Student: The target is a type II toxin-antitoxin system RelE/ParE family toxin from a Chloroflexota bacterium.

Target sequence: MKPLIRFRVEARLDIQEAYDWYEERLQGIGDRFLAAVDQCIDRVAANPSGFPTVYADVRRALLQRFPYSVLYRVEGDFITVLGCFHGRRDPRTSEERR

Starting binder: MEISSLEFRFFLLLIMADSLEKRLEKSGDSDDFDLRAVRAMKEAMEVVASGGDDSEYLELIYNKFREIIYKMIQ

A model of the two together, with the target as the first chain:
């Protein structure tokens, strides 16, 4: 059975900020970043326990080809995506979103 | 506050569609079929992203729009 996925609204700002940053460097890279986010969400949905925890019950799934990760937690039948963080960002800053 | 997976996925498509619209506008023909298609999809998705969740019907719309937009970006 596929779990239900929900997103913290703050994840939208994470994505928009990264998108804008990539588009300022070269037009078109942001679209590839968004596709990588979408593919990463699909991988998380397909195998929610398949990615390592990074603190408490929060797991981290790396994007392909970009130094960003989807941070999420599994609670029963739900997956809650907390954000999309650059690899240098402390994952514990997602705690307020739990 | 949390949003549904479908609302989030439409949000991603809207970012891509907006970027694609701007690029097609720069390449020139305001009557271009692709430009008209992108504009129509943006309008539909903006309504859906602000509305409730009729998940099975909206999931079919999402999958179709995603297919079209990703092909155009290629």
């Amino acid at each position: 059975m596929k779990p239900l996925i929900r997103f913290r609204v703050e994840a939208r700002l994470d994505i928009q900020e990264a998108y804008d940053w990539y588009e300022e460097r070269l037009q078109g890279i942001g679209d590839r970043f968004l596709a990588a986010v979408d593919q990463c969400i699909d991988r998380v949905a397909a195998n929610p326990s398949g990615f390592p925890t990074v603190y408490a019950d929060v797991r981290r799934a790396l994007l392909q080809r970009f130094p960003y990760s989807v941070l999420y937690r599994v609670e029963g039948d739900f997956i809650t995506v907390l954000g999309c963080f650059h690899g240098r960002r402390d994952p514990r800053t997602s705690e307020e979103r739990r | 506050m949390e949003i549904s997976s479908l609302e989030f996925r439409f949000f991603l498509l809207l970012i891509m569609a907006d970027s694609l619209e701007k690029r097609l506008e720069k390449s020139g023909d305001s009557d271009d079929f692709d430009l008209r298609a992108v504009r129509a999809m943006k309008e539909a998705m903006e309504v859906v992203a602000s509305g409730g969740d009729d998940s099975e019907y909206l999931e079919l719309i999402y999958n179709k729009f995603r297919e079209i937009i990703y092909k155009m970006i290629q």

Tutor: All structures and effects here come from comparing computed models of the complex, not from measurement.

Student: What do I3W, R23K and Y70L do together?

Tutor: They bring a large predicted loss. Binder Ile3 originally pairs backbones with target Phe7, Arg23 forms a salt bridge to target Asp31, and Tyr70 hydrogen-bonds to target Asp38. The variant has no reliable placement, and no single mutation can be blamed.

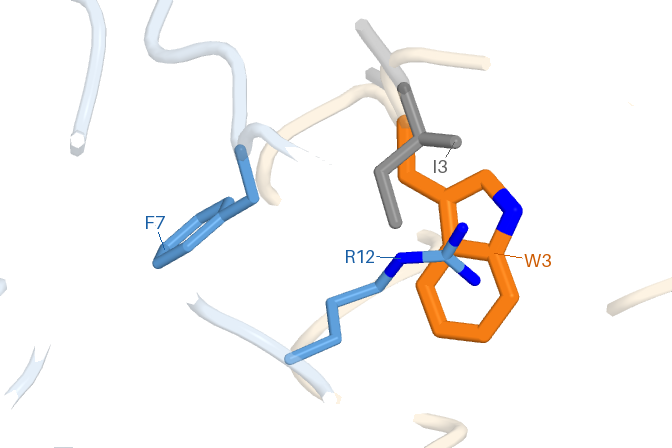
I3W beside target Phe7 and Arg12, with the old side chain gray, the new one orange and target residues blue. Throughout, dashed lines are the polar contacts of just the one model drawn; some don't hold up in repeat predictions, and the text doesn't count them.

Student: What about R9Q, in the binder's first helix?

Tutor: Predicted affinity falls sharply, and the model cannot settle on a pose. Binder Arg9 only grazes target Asp38, so its contacts hardly explain this, though losing a positive charge near that acid may matter.

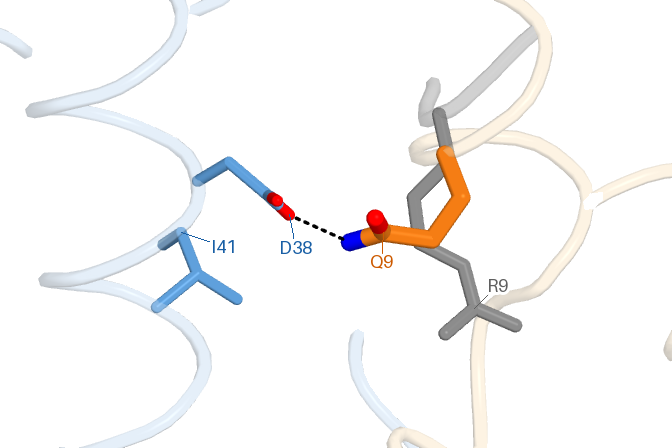
R9Q with target Asp38 and Ile41.

Student: And F8R, next door?

Tutor: That is less likely to bind, by the model. Binder Phe8 lies against target Phe7 and Ile15. Arginine gains salt bridges to target Asp38 and Asp42, but leaves Ile15, and the shifted binder loses its backbone bond to target Val9. The new charge pairs apparently cannot replace the ring's hydrophobic fit.

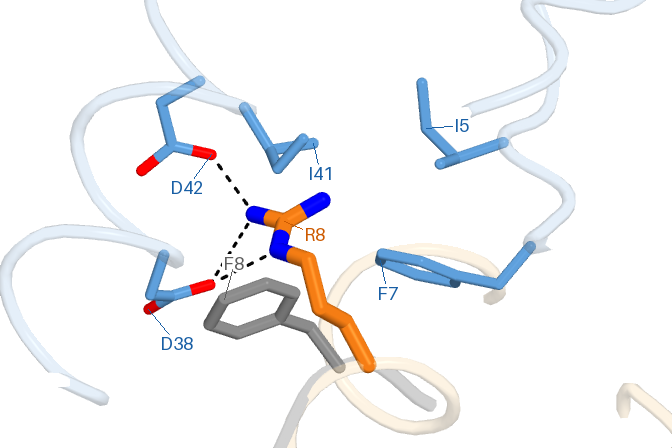
F8R with target Phe7, Asp38, Ile41 and Asp42, the old binder overlaid on the new pose.

Student: How does M16I fare?

Tutor: It gives a large predicted loss. Isoleucine keeps methionine's contact with target Leu34 and adds Asp31, while binder Phe11 and Leu12 lose touch with target Arg12 and Asp38, respectively. These modest changes leave the size of the loss unexplained.

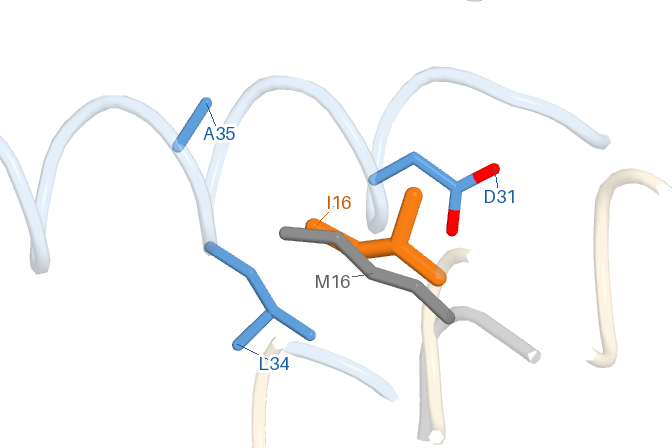
M16I with target Asp31, Leu34 and Ala35.

Student: What happens with S5A?

Tutor: Predicted affinity rises, and this becomes the parent sequence. Binder residue 5, early in the first helix, keeps its backbone hydrogen bond to target Ile5. Further along, binder Ile15 and Ser19 gain contacts with target Gln16 and Tyr19, though others disappear. Alanine may suit the nonpolar surroundings or steady the helix.

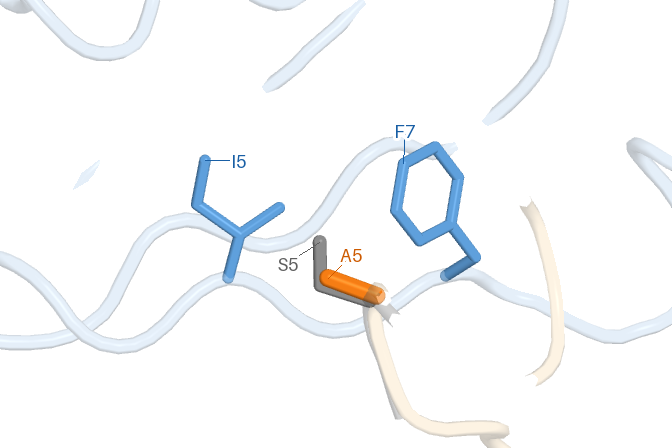
S5A with target Ile5 and Phe7.

Student: Suppose the next step combines M1D, E2D and L60F.

Tutor: The result is a predicted loss, so the parent sequence stays. Binder Asp1 lacks methionine's backbone bond to target Val9. Asp2 forms a salt bridge to target Arg8 but no longer touches Phe7. Position 60 has no lasting target contact either way. Poorer strand pairing is a plausible cause.

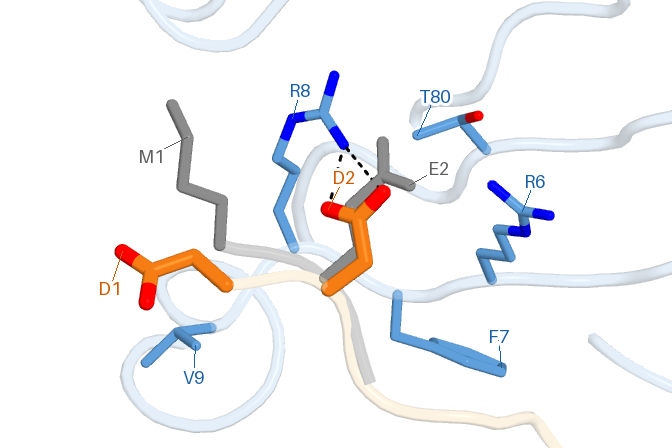
M1D and E2D with target Arg6, Phe7, Arg8 and Val9.

Student: What does F8V do?

Tutor: Predicted affinity drops steeply. Valine meets target Ile5 and Ile41 instead of Phe7 and Ile15, and the binder sits differently. Together with the arginine result, this suggests the site needs both bulk and hydrophobicity.

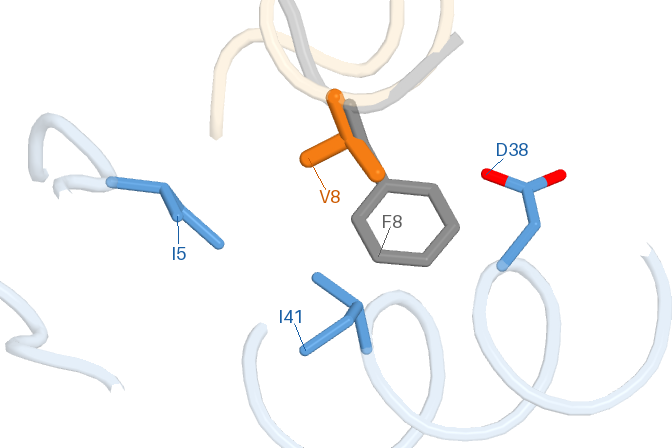
F8V with target Ile5, Asp38 and Ile41, the old binder overlaid on the new pose.

Student: How about M1W, I3V and R23H?

Tutor: The model finds that far less likely to bind and offers no dependable pose. The mutations alter both binder residues that pair with target Val9 and Phe7, and remove the arginine that bridges to target Asp31. Their effects cannot be separated.

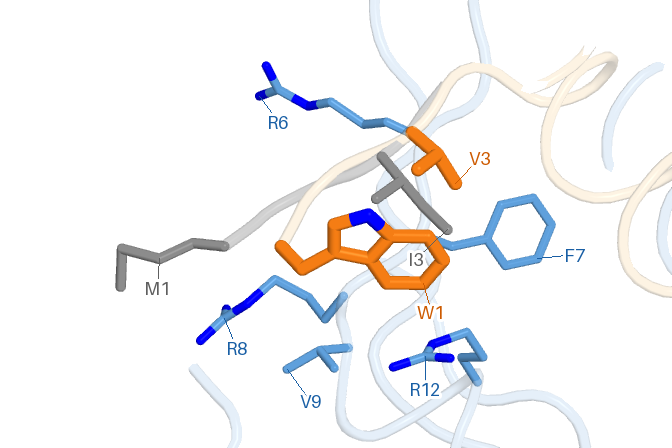
M1W and I3V with target Phe7, Arg8, Val9 and Arg12.

Student: And R9H, F11Y and S19V?

Tutor: A large predicted loss follows, again with no trustworthy pose. In the parent sequence, Arg9 now bridges to target Asp38 and Asp42, Phe11 rests on target Arg12 and Ile15, and Ser19 hydrogen-bonds to target Tyr19. Histidine is mostly uncharged, tyrosine adds a hydroxyl and valine lacks one, so any could contribute.

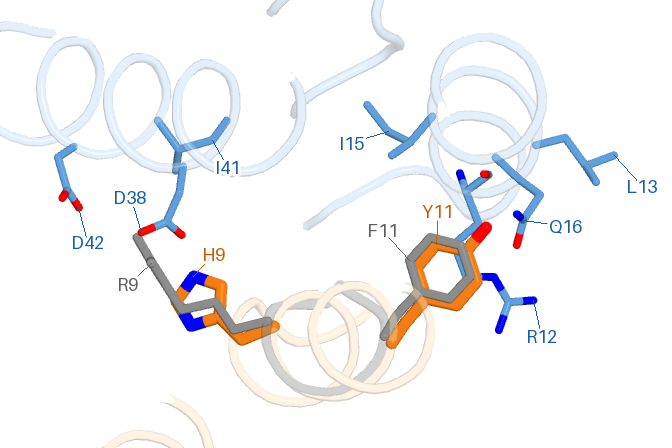
F11Y and R9H with target Arg12, Ile15, Asp38 and Asp42, the variant overlaid on the earlier pose.

Student: What does E2D do alone?

Tutor: Predicted affinity falls. Binder Glu2 lies along target Arg6, Phe7 and Arg8. The shorter aspartate makes salt bridges to both arginines but loses Phe7, and binder Ile3 loses target Arg12. Glutamate's length seems to matter more than extra charge pairing.

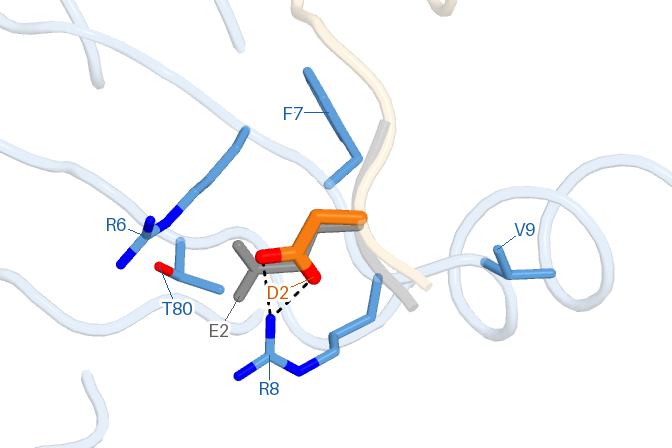
E2D with target Arg6, Phe7 and Arg8.

Student: What about R9Y?

Tutor: It causes a large predicted loss. Tyrosine touches target Ile41 but gives up the salt bridges to Asp38 and Asp42. This acidic patch probably needs a positive partner, as the glutamine result also suggests.

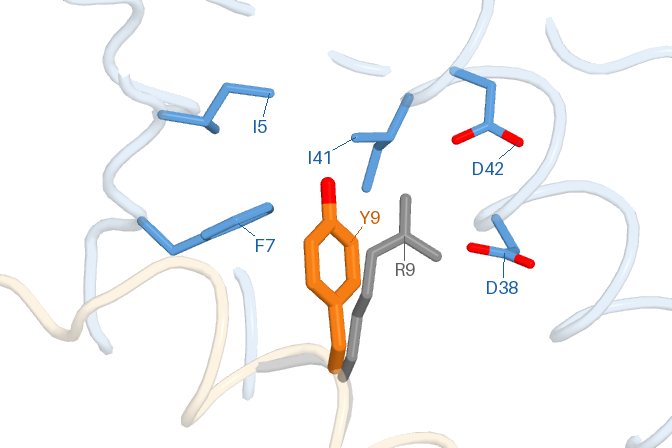
R9Y with target Asp38, Ile41 and Asp42.

Student: And M16V?

Tutor: Predicted affinity is about unchanged, and the parent sequence stays. Valine keeps target Leu34 and adds Asp31, just as isoleucine did in the starting binder. These contacts don't explain why the two fare so differently, and the differing parent sequences limit the comparison.

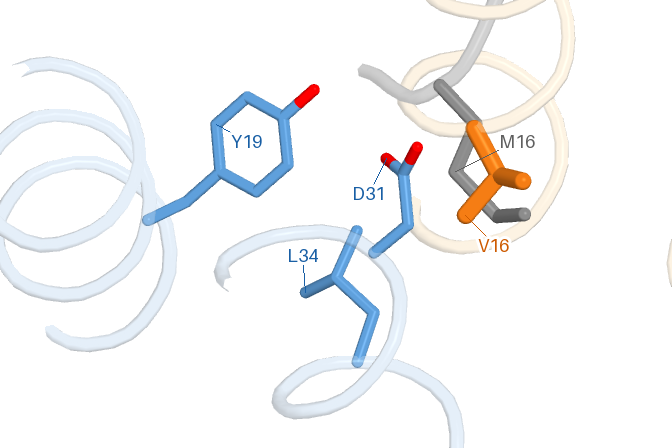
M16V with target Tyr19, Asp31 and Leu34.

Student: What comes of M1D, F11L and I15T?

Tutor: They make the binder less likely to bind, by the model. Asp1 keeps the backbone bond to target Val9 but loses Arg8. Leu11 lacks phenylalanine's hold on target Arg12 and Ile15, and Thr15 retains target Tyr19 and Leu34 but not Gln16. Smaller side chains may cover this face less well.

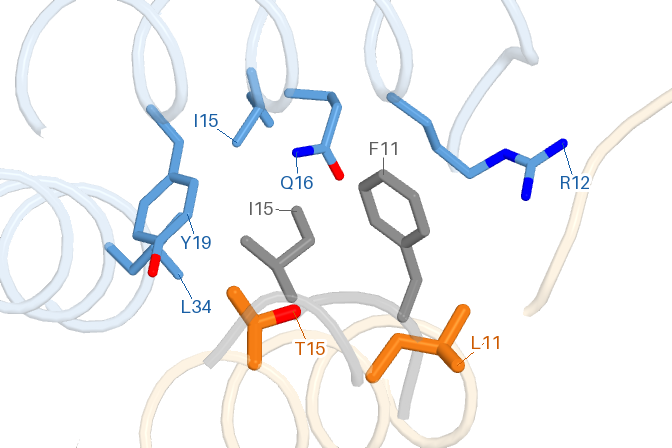
I15T and F11L with target Arg12, Ile15, Gln16, Tyr19 and Leu34.

Student: What about M1E by itself?

Tutor: That is a predicted loss. The backbone bond to target Val9 survives, but methionine's contact with target Arg8 goes, and glutamate forms no salt bridge in its place. A nearby arginine apparently isn't enough to make an acid useful.

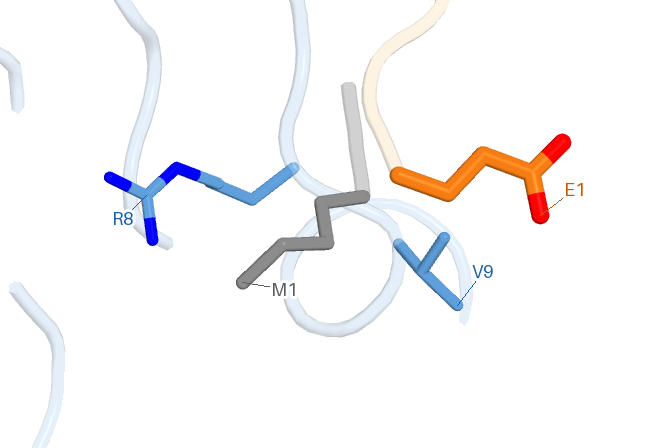
M1E with target Arg8 and Val9.

Student: How do I3Y, F11D and Y70N fare?

Tutor: Predicted affinity falls a long way. Binder Tyr3 keeps the backbone bond to target Phe7, but its other contact there moves to Val9. Asp11 trades phenylalanine's packing for a salt bridge to target Arg12. Position 70 only brushes target Ala35, before and after. Losing the ring at 11 may hurt, but this step doesn't isolate it.

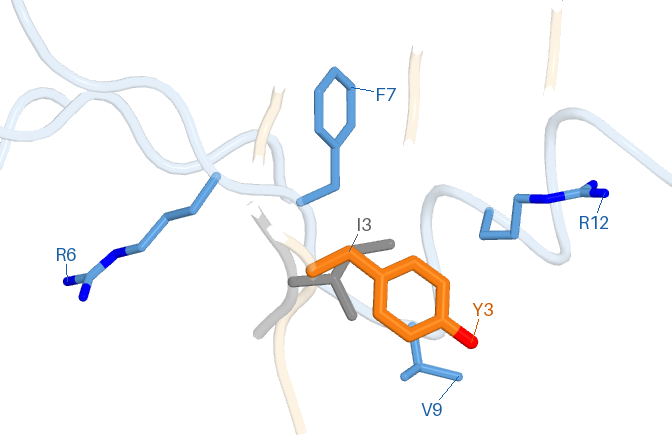
I3Y with target Phe7, Val9 and Arg12.

Student: And M1N, L12I and Y70F?

Tutor: They give a large predicted gain, and all three enter the parent sequence. Asn1 keeps the backbone bond to target Val9 and nestles against it. Ile12 settles onto target Ile15 and Leu34, which leucine scarcely reached. Phe70, in the third helix, lies against target Ala35 and Asp38. Binder Phe8 and Arg9 also gain target Ile41. Closer nonpolar packing is a likely reason, though the credit belongs to the set.

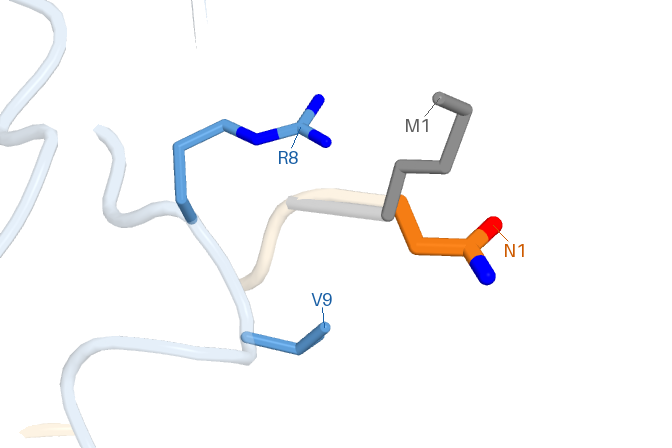
M1N with target Arg8 and Val9.

Student: What does F70A do?

Tutor: Predicted affinity falls sharply. Alanine reaches neither target Ala35 nor Asp38, and binder Phe8 and Arg9 lose target Ile41. The ring probably helps seat the wider interface, although this does not show that it beats tyrosine.

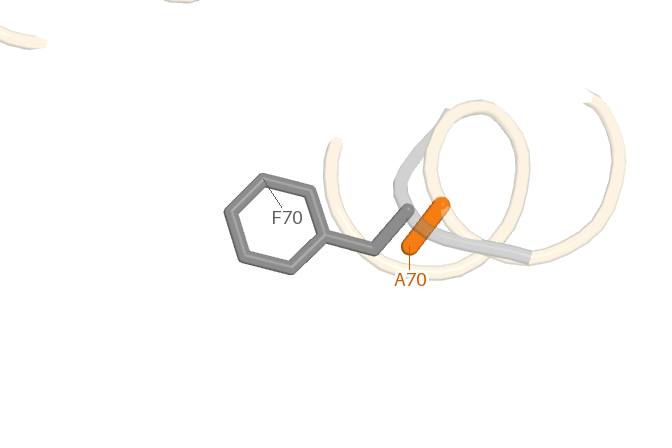
F70A with the old binder overlaid on the new pose and no target residue near enough to draw.

Student: What about E2W, F11E and M16Y?

Tutor: That variant is much less likely to bind, by the model, and has no convincing pose. It replaces the glutamate along target Arg6 to Arg8, puts a charge beside target Ile15, and adds bulk by target Leu34 and Ala35. Any of these could be responsible.

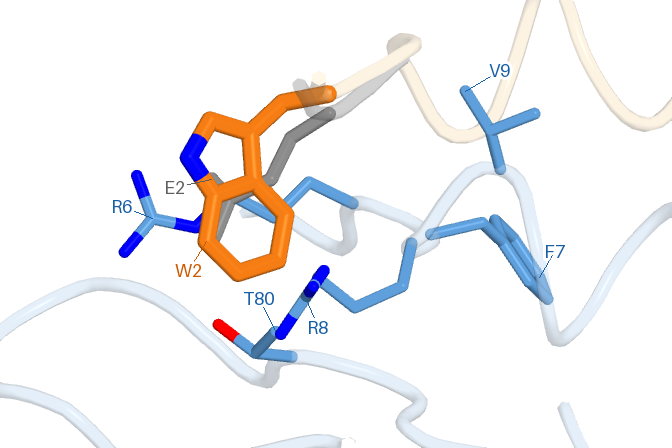
E2W with target Arg6, Phe7 and Arg8.

Student: And R9Q in the present parent sequence?

Tutor: It is a predicted loss. Binder Arg9 bridges to target Asp38 and Asp42, hydrogen-bonds to the Asp38 backbone and touches Ile41. Glutamine makes no lasting contact, which again points to a need for charge and reach.

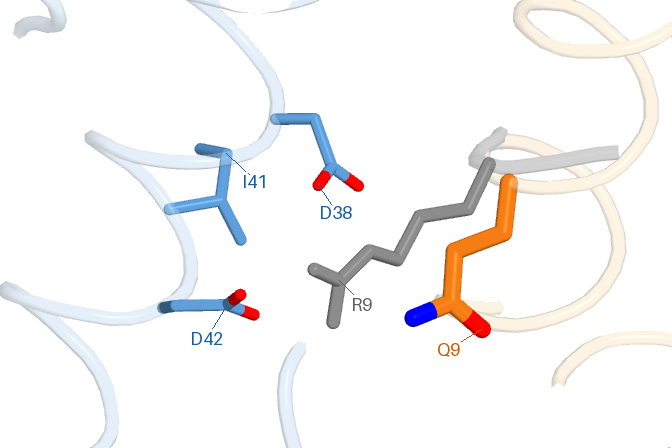
R9Q with target Asp38, Ile41 and Asp42.

Student: Which design is best overall?

Tutor: The one carrying M1N, S5A, L12I and Y70F, a large predicted gain over the start with a confidently modelled interface.

Final binder: NEISALEFRFFILLIMADSLEKRLEKSGDSDDFDLRAVRAMKEAMEVVASGGDDSEYLELIYNKFREIIFKMIQ

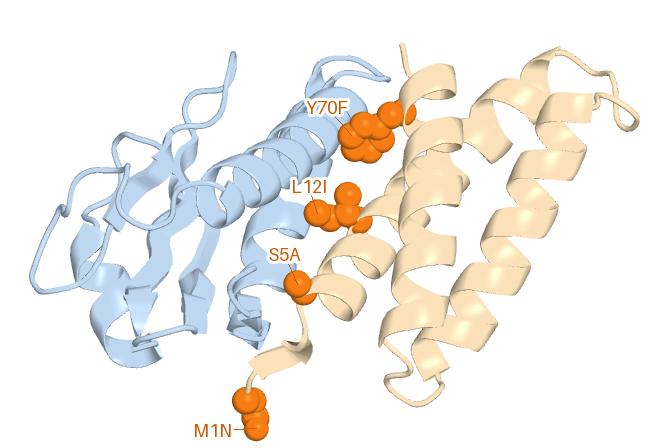
The final complex, with the target pale blue, the binder pale orange and side chains that differ from the start as orange spheres.

Student: So what does this target want from a binder?

Tutor: The predictions favor backbone pairing from binder positions 1, 3 and 5 to target Val9, Phe7 and Ile5, with glutamate at 2 and alanine at 5. They favor phenylalanine at 8 against target Phe7, Ile15 and Ile41, and arginine at 9 facing target Asp38 and Asp42, which binder Arg66 also reaches. Phe70 provides bulk over target Ala35 and Asp38. Binder Phe11, Ile12 and Ile15 cover the patch around target Ile15 and Leu34, though they were only changed in combinations.

The predictions argue against glutamate at 1, aspartate at 2, valine or arginine at 8, neutral residues at 9 and alanine at 70. Position 16 is less clear, with valine tolerated and isoleucine disfavored. Above all, they discourage trading a well-fitted side chain for an extra salt bridge.